# Swapping side chains on a nanobody against a Photorhabdus RES domain protein

Our target is a RES domain-containing protein from Photorhabdus: MVKKKDHELQGTLEFPERLSISNYCIWKAGKPIYRLHHEALSAVQFNPGYGSGRFNPIKATGTLYGAGDFGTAAMETLFHDVGSPSEGLPFDYEGLNQKVYSVIEPVTDLVLVELSARTLRRWGFTKSQVIDSTADKYPFTQRLAAKIHNQHFEAQGLQWSSKQDDGIAVMLFEDRVNKNSLSVIIESKSVSESESAMEDIETIIDDLAMVPINIGGGDPDD

And here is the nanobody we start from: EVQLVESGGGLVQPGGSLRLSCAASGFTFSDAAMAWYRQAPGKGRELVAGILTDGLPSYADSVKGRFTISRDNAKNTLYLQMNSLRPEDTAVYYCAATQIPFETSKRTEHWGQGTLVTVSS

Computed backbone of the complex, before any changes:
């Protein structure tokens, strides 16, 4: 009875009373943040609480996800559900319909909490529990993000190494970032109509040895 | 020597108002993020309100719309205007400062001694 209860308490990992932070990661002013998003949303649209991701929703604040480069943004969105091994799996170009990318830059430095292996170990966690975990662990990772937000008022967001890439992912807290401090460099450019975006996506498809398909019916005669 | 000295606490009836002040010295006030924390009897210390170096405020859900944080960099003073006070606001209120030296990224924090706020009829 007791042993099974501990195993069955999913998402109830105990946090230390204080999630202490000794150092920040500084996202420098002018460093671009890449976002792939639905065409109905703007480049600087914070998510007020819709859906469920690794670190959202958080009751106290909206959230905005991005990456340090286009490839990482693509891996975190377009390739999010690709299985392992990836070789031979299909990539449906119809998934690019209604997808745009934006590039924004902070005009002031952003103070971020880096979810590094050292920081997570300081709190009693591993990267596999927080960064590399599957969606069934999101209730735990969302509570972690909420606790960081609550305990560290100076933290403007989170930064981590992408699960499927070596690139940097970032999430900003809406209540900690002045919207006038986010400059839009590229506003909602169509992915499928951008030669550079498509070249980057096709490079990722080749790197993963995936098979491109276009069955979803973008046919002009349909 | 860094000092943060809170004042303005006291006894107030439900629905009343108080204004807390925190006089700061010993560091460059304008370079610090500032906050008010509180600790009720038998509870952990919790964030009430914070204000960044650019003046952007944030609030705990329990105090939004009732409390207003502000800072006067010319006077090196942090304020908390508390309106519509409730018994659950009873706590010791602490002023905190966090310095963010970007060259080292090392966080340095300072705390005041606290000022008691009691909301009771």
């Amino acid at each position: 009875m007791v042993k099974k209860k501990d195993h069955e308490l999913q998402g109830t990992l105990e946090f230390p009373e204080r999630l202490s932070i000794s150092n920040y990661c500084i996202w420098k002013a002018g460093k671009p943040i890449y976002r792939l998003h639905h065409e109905a949303l703007s480049a600087v649209q914070f998510n007020p609480g819709y859906g469920s991701g690794r670190f959202n929703p958080i009751k106290a604040t909206g959230t905005l996800y991005g990456a340090g480069d286009f490839g990482t943004a693509a891996m975190e969105t377009l390739f999010h559900d690709v299985g392992s091994p990836s070789e031979g799996l299909p990539f449906d170009y119809e998934g690019l319909n209604q997808k745009v990318y934006s590039v924004i830059e902070p005009v002031t430095d952003l103070v971020l909490v880096e979810l590094s292996a050292r920081t997570l170990r300081r709190w009693g966690f591993t990267k596999s529990q927080v960064i590399d975990s599957t969606a069934d662990k999101y209730p735990f990772t969302q509570r972690l993000a909420a606790k960081i937000h609550n305990q560290h008022f100076e933290a403007q967001g989170l930064q981590w190494s992408s699960k499927q890439d070596d690139g940097i992912a970032v999430m900003l807290f809406e209540d900690r970032v002045n919207k006038n401090s986010l400059s839009v460099i590229i506003e909602s450019k169509s992915v499928s109509e951008s030669e550079s975006a498509m070249e980057d996506i096709e490079t990722i498809i080749d790197d993963l040895a995936m098979v491109p398909i276009n069955i979803g019916g973008g046919d002009p005669d349909d | 020597e860094v000092q943060l000295v809170e004042s303005g606490g006291g006894l107030v009836q439900p629905g009343g108002s108080l204004r807390l002040s925190c006089a700061a010295s010993g560091f460059t006030f304008s370079d610090a993020a500032m906050a008010w924390y509180r600790q009720a009897p038998g509870k952990g210390r919790e964030l009430v309100a914070g204000i960044l170096t650019d003046g952007l405020p944030s609030y705990a859900d329990s105090v939004k719309g009732r409390f207003t944080i502000s800072r006067d960099n010319a006077k090196n003073t942090l304020y908390l205007q508390m309106n519509s006070l409730r018994p659950e606001d009873t706590a010791v209120y602490y002023c905190a400062a966090t310095q963010i030296p970007f060259e080292t990224s090392k966080r340095t924090e300072h705390w005041g001694q606290g000022t008691l706020v009691t909301v009771s009829s």

Let's look at the site, numbering each chain sequentially, with no antibody scheme. It is made mostly of loops. The target's Phe153 lies against binder Ala33 and Ala35 in CDR1 and Leu47 in the framework. From CDR2, Leu52 meets target Glu154 and Gln156, while Leu56 rests on target Arg176 and Val177. CDR3 reaches across to the target's Ser22, Tyr24, Asp109 and Val111, and also meets Glu154.

Every structure and outcome here comes from computation, not from an assay. Each variant is built on the best design so far, which we'll call the working design, and compared with it.

## 1. T98D and R107W

We begin with two swaps in CDR3, T98D and R107W, and the variant is predicted to bind far less strongly than the starting design. Binder Thr98 sits against target Glu154. Binder Arg107 forms a salt bridge with that same glutamate, leans on target Tyr24 and shares a backbone hydrogen bond with target Ser22.

The variant cannot be placed reliably, so we have no new contacts to read. Removing a positive partner of Glu154 while setting a negative charge beside it looks unfavorable, but we can't divide the blame here. We keep neither swap.

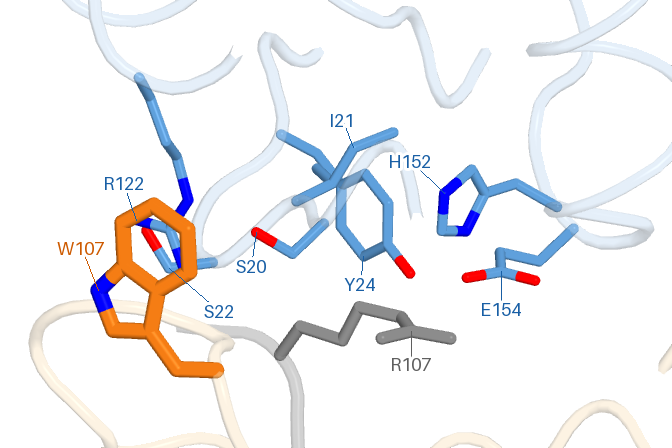
R107W is laid onto the earlier design's pose, with the old side chain gray, the new one orange and target residues, including Ser22, Tyr24 and Glu154, blue. The close-ups each come from a single predicted structure, whose polar contacts are dashed; the text follows the consensus of the predictions, so the two can differ.

## 2. K106E

Following K106E, in CDR3, the binder is expected to bind the target far more weakly. Binder Lys106 only brushes target Ser22 and Asn23, yet with glutamate there, no dependable binding arrangement emerges. Such light contacts don't explain so large a loss. The charge reversal may disturb the loop or its approach to the target's acidic residues, but that is a guess. Lys106 stays.

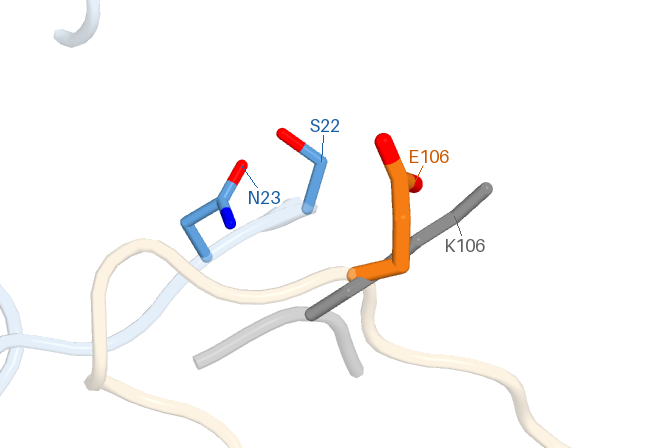
K106E is overlaid on the earlier pose, beside target Ser22 and Asn23.

## 3. G50R and S105D

Next we evaluate G50R in CDR2 with S105D in CDR3, and this binder is computed to bind more weakly than the working design. Binder Gly50 just grazes target Phe153, and binder Ser105 skims target Ser22, Asn23, Tyr24 and Ile26. Where the new side chains would sit is uncertain. Arginine may be too bulky beside the phenyl ring, or aspartate may be costly to shield from water near Ile26. Both swaps are dropped.

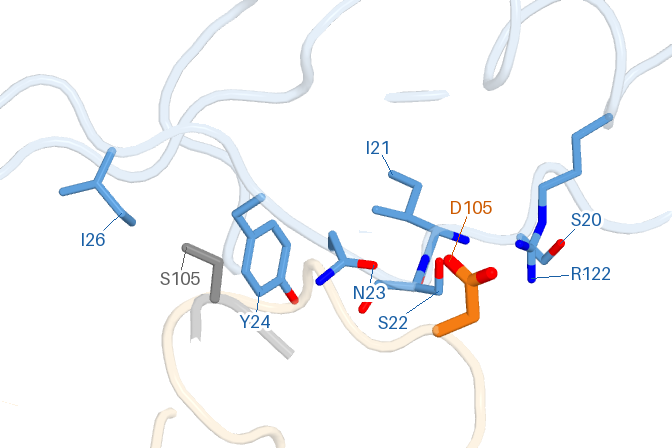
S105D is set on the earlier pose, with target residues including Ser22, Asn23, Tyr24 and Ile26.

## 4. R107L

Now we assess R107L alone, and the variant is predicted to bind far less strongly than the working design. It has no trustworthy placement on the target. Leucine could in principle still lie against target Tyr24, but it cannot replace the binder arginine's salt bridge to target Glu154. Tryptophan in the first variant couldn't either, so we infer that this position needs more than hydrophobic bulk, probably arginine's charge and reach. We keep Arg107.

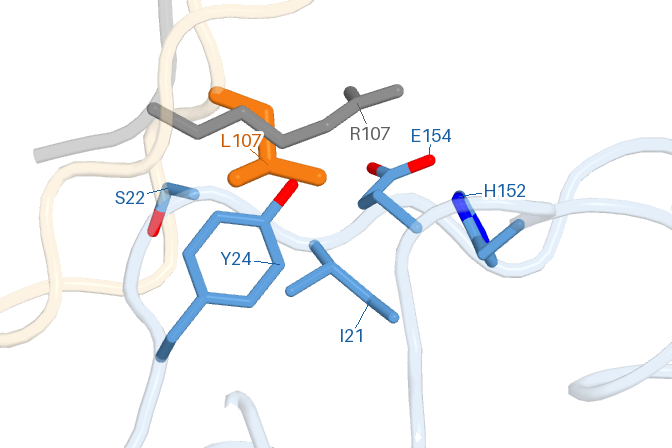
R107L is superimposed on the earlier pose, among target Ile21, Ser22, Tyr24, His152 and Glu154.

## 5. S58T and F102R

Following S58T in CDR2 and F102R in CDR3, modelled binding is far stronger. Binder Ser58 hardly reaches target Asp175 and Arg176, whereas threonine, with its extra methyl group, settles against target Phe153. Binder Phe102 lies on target Asp109; arginine keeps that contact and adds a salt bridge, although it also comes near the like charge of target Lys28.

Better cover for an aromatic ring and a more suitable neighbor for a carboxylate are both plausible reasons, and this variant can't separate them. Both swaps enter the working design.

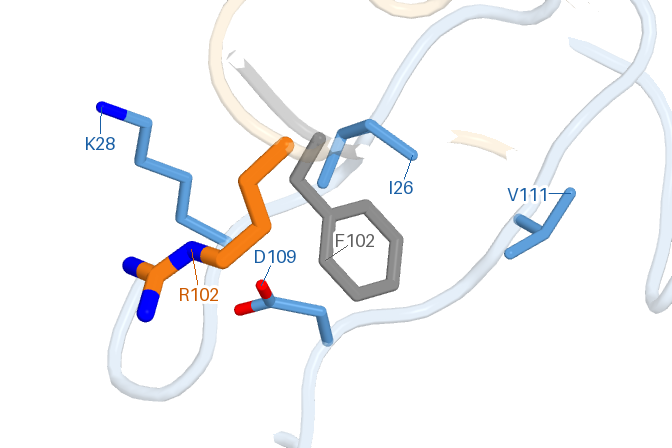
F102R is shown with target Ile26, Lys28, Asp109 and Val111.

## 6. L56I

We evaluate L56I in CDR2, and this binder is expected to bind about as strongly as the working design. Leucine rests on target Arg176 and Val177. Isoleucine does the same and also reaches target Asn178, to no evident benefit. Either hydrophobic shape seems to serve here, and we stay with Leu56.

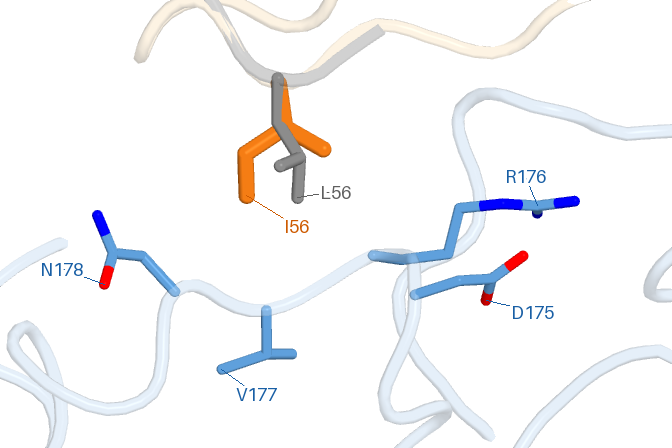
L56I is shown beside target Asp175, Arg176, Val177 and Asn178.

## 7. P101D

For the P101D variant, in CDR3, predicted binding is about as strong as the working design's. Neither proline nor aspartate makes lasting contact with the target. Nearby, binder Thr104 gains a backbone hydrogen bond to target Asn23, without shifting the outcome. So this loop can apparently accept a negative charge at a position clear of the target. We keep Pro101.

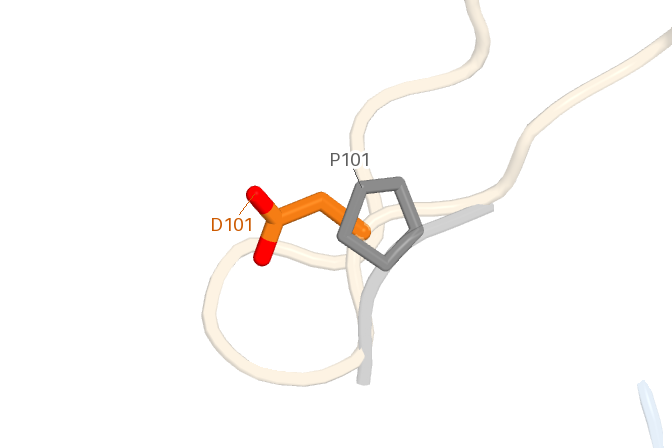
P101D is shown with no target residue close enough to be drawn.

## 8. S105K

Following S105K, in CDR3, the binder is computed to bind more weakly. In the working design, binder Ser105 makes a backbone-to-backbone hydrogen bond with target Tyr24, and lysine preserves it. Binder Asp54 even picks up a hydrogen bond to target Asn178. The contacts don't account for the loss, and the working design is unchanged.

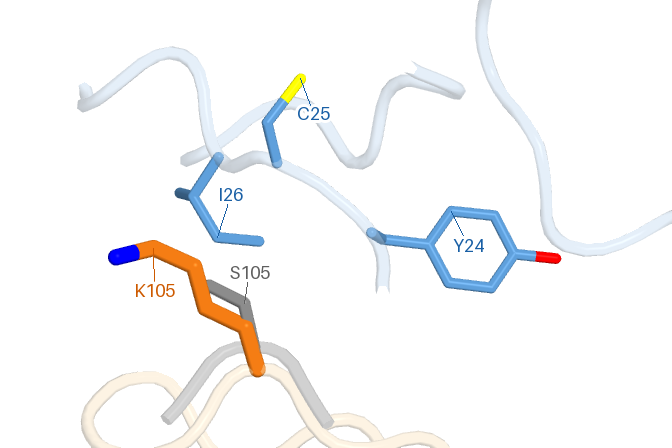
S105K is shown next to target Tyr24, Cys25 and Ile26.

## 9. T98V

We evaluate T98V in CDR3, and this binder is predicted to bind more strongly than the working design. Threonine contacts target Glu154; valine contacts both Glu154 and Phe153, while binder Thr58 loses its packing against that ring.

Valine has nearly threonine's shape, with a methyl in place of the hydroxyl. We can infer that a nonpolar group suits the edge of Phe153, which also fits the poor showing of the pair that put aspartate here. Val98 is carried forward.

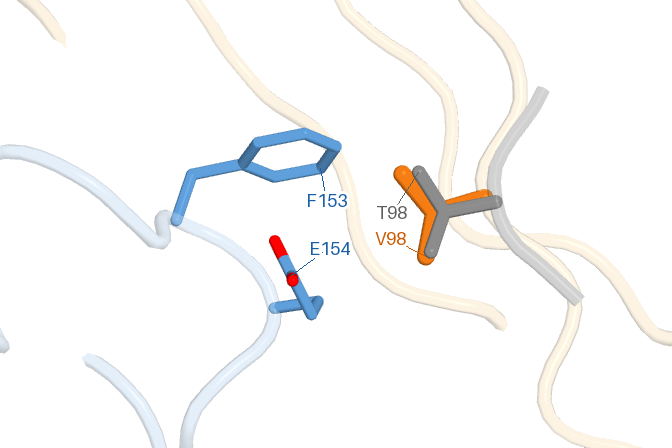
T98V is shown with target Phe153 and Glu154.

## 10. G50A

When we assess G50A, in CDR2, the variant's modelled binding is about level with the working design's. Alanine turns glycine's glancing contact with target Phe153 into real packing. Elsewhere, binder Ala33 now meets target Glu154, binder Tyr37 meets Phe153, and binder Thr58 meets target Asp175. There is evidently room for a methyl group, but notice that added contacts need not make a better design. Gly50 stays.

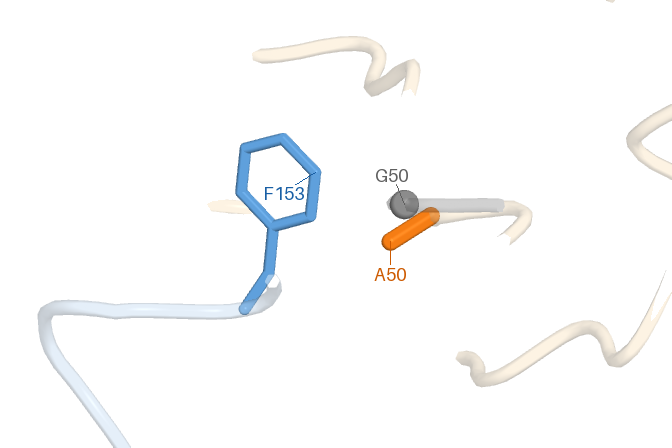
G50A is shown beside target Phe153.

## 11. T58I and S105K

Following T58I in CDR2 together with S105K in CDR3, the binder is expected to bind more strongly. Binder Thr58 only skirts target Phe153, Asp175 and Arg176, whereas the larger isoleucine presses against Phe153 and Arg176. Binder Lys105 keeps the backbone bond to target Tyr24 and this time also lies against target Ile26.

Remember that S105K alone is a setback in variant 8. That makes Ile58 the tempting explanation, but we haven't seen it alone, and the lysine now has a different background and a new contact. The credit goes to the pair, and both join the working design.

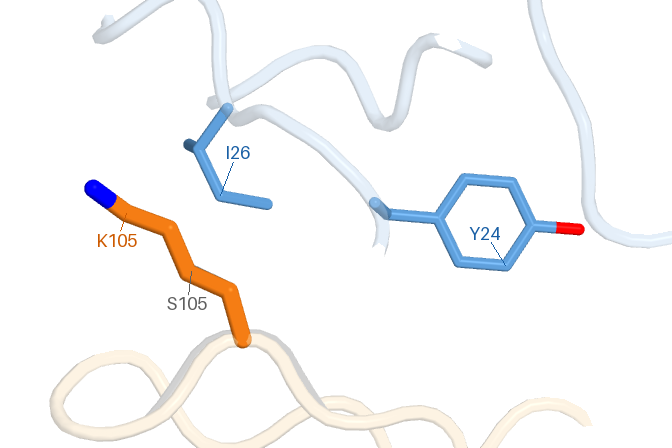
S105K is shown with target Tyr24 and Ile26.

## 12. G50E and I100M

We evaluate G50E in CDR2 with I100M in CDR3, and this binder is computed to bind far more weakly than the working design. Beforehand, binder Gly50 sits at the fringe of target Phe153, and binder Ile100 nestles against target Tyr24 and Val111. Afterward, there is no convincing complex to inspect.

Glutamate may force bulk and charge into a tight nonpolar space, which would fit alanine being tolerated and the arginine pair faring badly. But flexible methionine may also fit less well than branched isoleucine. We take neither.

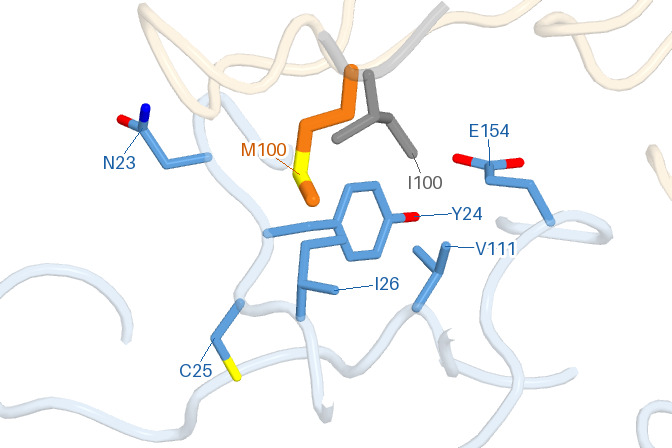
I100M is laid onto the earlier pose, with target residues including Tyr24, Ile26, Val111 and Glu154.

## 13. R102N

For the R102N variant, in CDR3, predicted binding is about as strong as before. Binder Arg102 lies against target Asp109 and forms a salt bridge with it, while asparagine holds no consistent contact at all. So the bridge appears dispensable in this background, a caution against crediting it for the gain in variant 5. Arg102 remains in the working design.

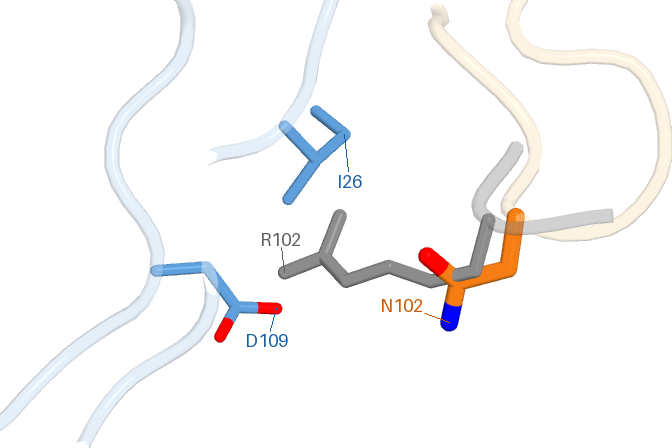
R102N is shown near target Ile26 and Asp109.

## 14. L52I and R102D

Following L52I in CDR2 and R102D in CDR3, modelled binding is far weaker. Binder Leu52 fits against target Phe153, Gln156 and Arg176; isoleucine, branching closer to the backbone, only grazes these and Glu154. Binder Asp102 gives up the contact with target Asp109, and binder Lys105 comes away from target Ile26.

Since asparagine sheds the salt bridge harmlessly, its loss alone is an unlikely cause. Looser packing at position 52, repulsion between the two aspartates, or both could be responsible. Neither swap is kept.

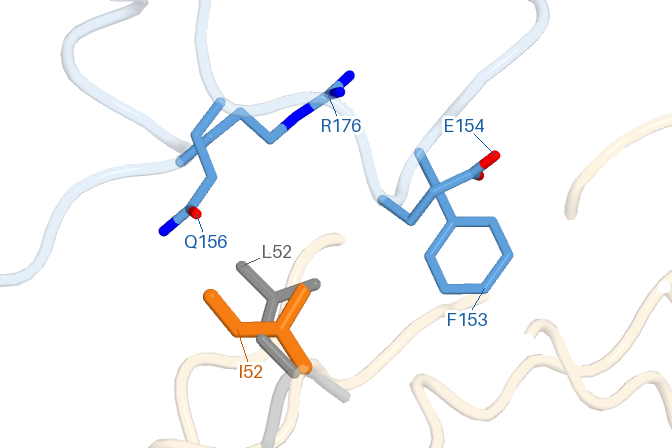
L52I is shown among target Phe153, Glu154, Gln156 and Arg176.

## What this target wants from a binder

The best design overall is variant 11, which carries S58I, T98V, F102R and S105K and is predicted to bind far more strongly than the start.

Here is its sequence: EVQLVESGGGLVQPGGSLRLSCAASGFTFSDAAMAWYRQAPGKGRELVAGILTDGLPIYADSVKGRFTISRDNAKNTLYLQMNSLRPEDTAVYYCAAVQIPRETKKRTEHWGQGTLVTVSS

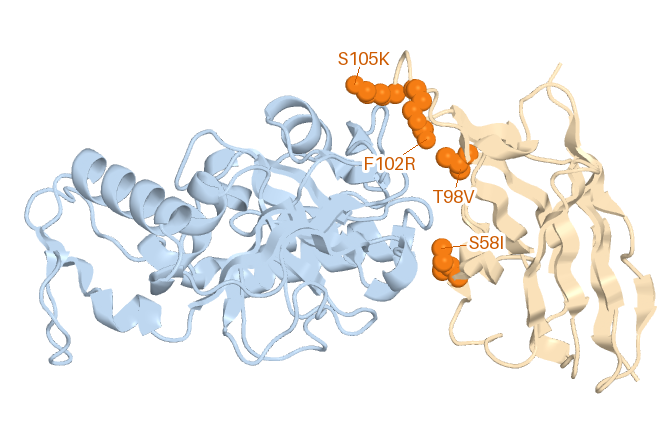
The whole final complex is shown with the target pale blue, the binder pale orange and the side chains that differ from the start as orange spheres.

The predictions favor, first, a nonpolar surround for target Phe153. In the confidently modelled final complex, that comes from binder Ala33, Ala35, Tyr37, Leu47, Leu52, Ile58 and Val98, with the valine supported by a swap of its own. Binder position 50 does equally well with glycine or alanine, and position 56, over target Arg176 and Val177, with leucine or isoleucine.

Second, they favor keeping CDR3 anchored. Binder Arg107 pairs with target Glu154, binder Ile100 covers target Tyr24 and Val111, and the backbones of binder residues 105 and 107 bond to target Tyr24 and Ser22. Binder Glu109 also forms a salt bridge with target Arg18, though no variant tests it. Position 101 tolerates aspartate and position 102 takes arginine or asparagine, while lysine at 105 is favored only in the company of Ile58 and Val98.

What should we avoid? The clearest predicted losses come from trading binder Arg107 for a hydrophobic residue and reversing the charge of binder Lys106. Large charged residues at 50, isoleucine at 52, methionine at 100 and aspartate at 98, 102 or 105 are also suspect, though we see each only as half of a pair.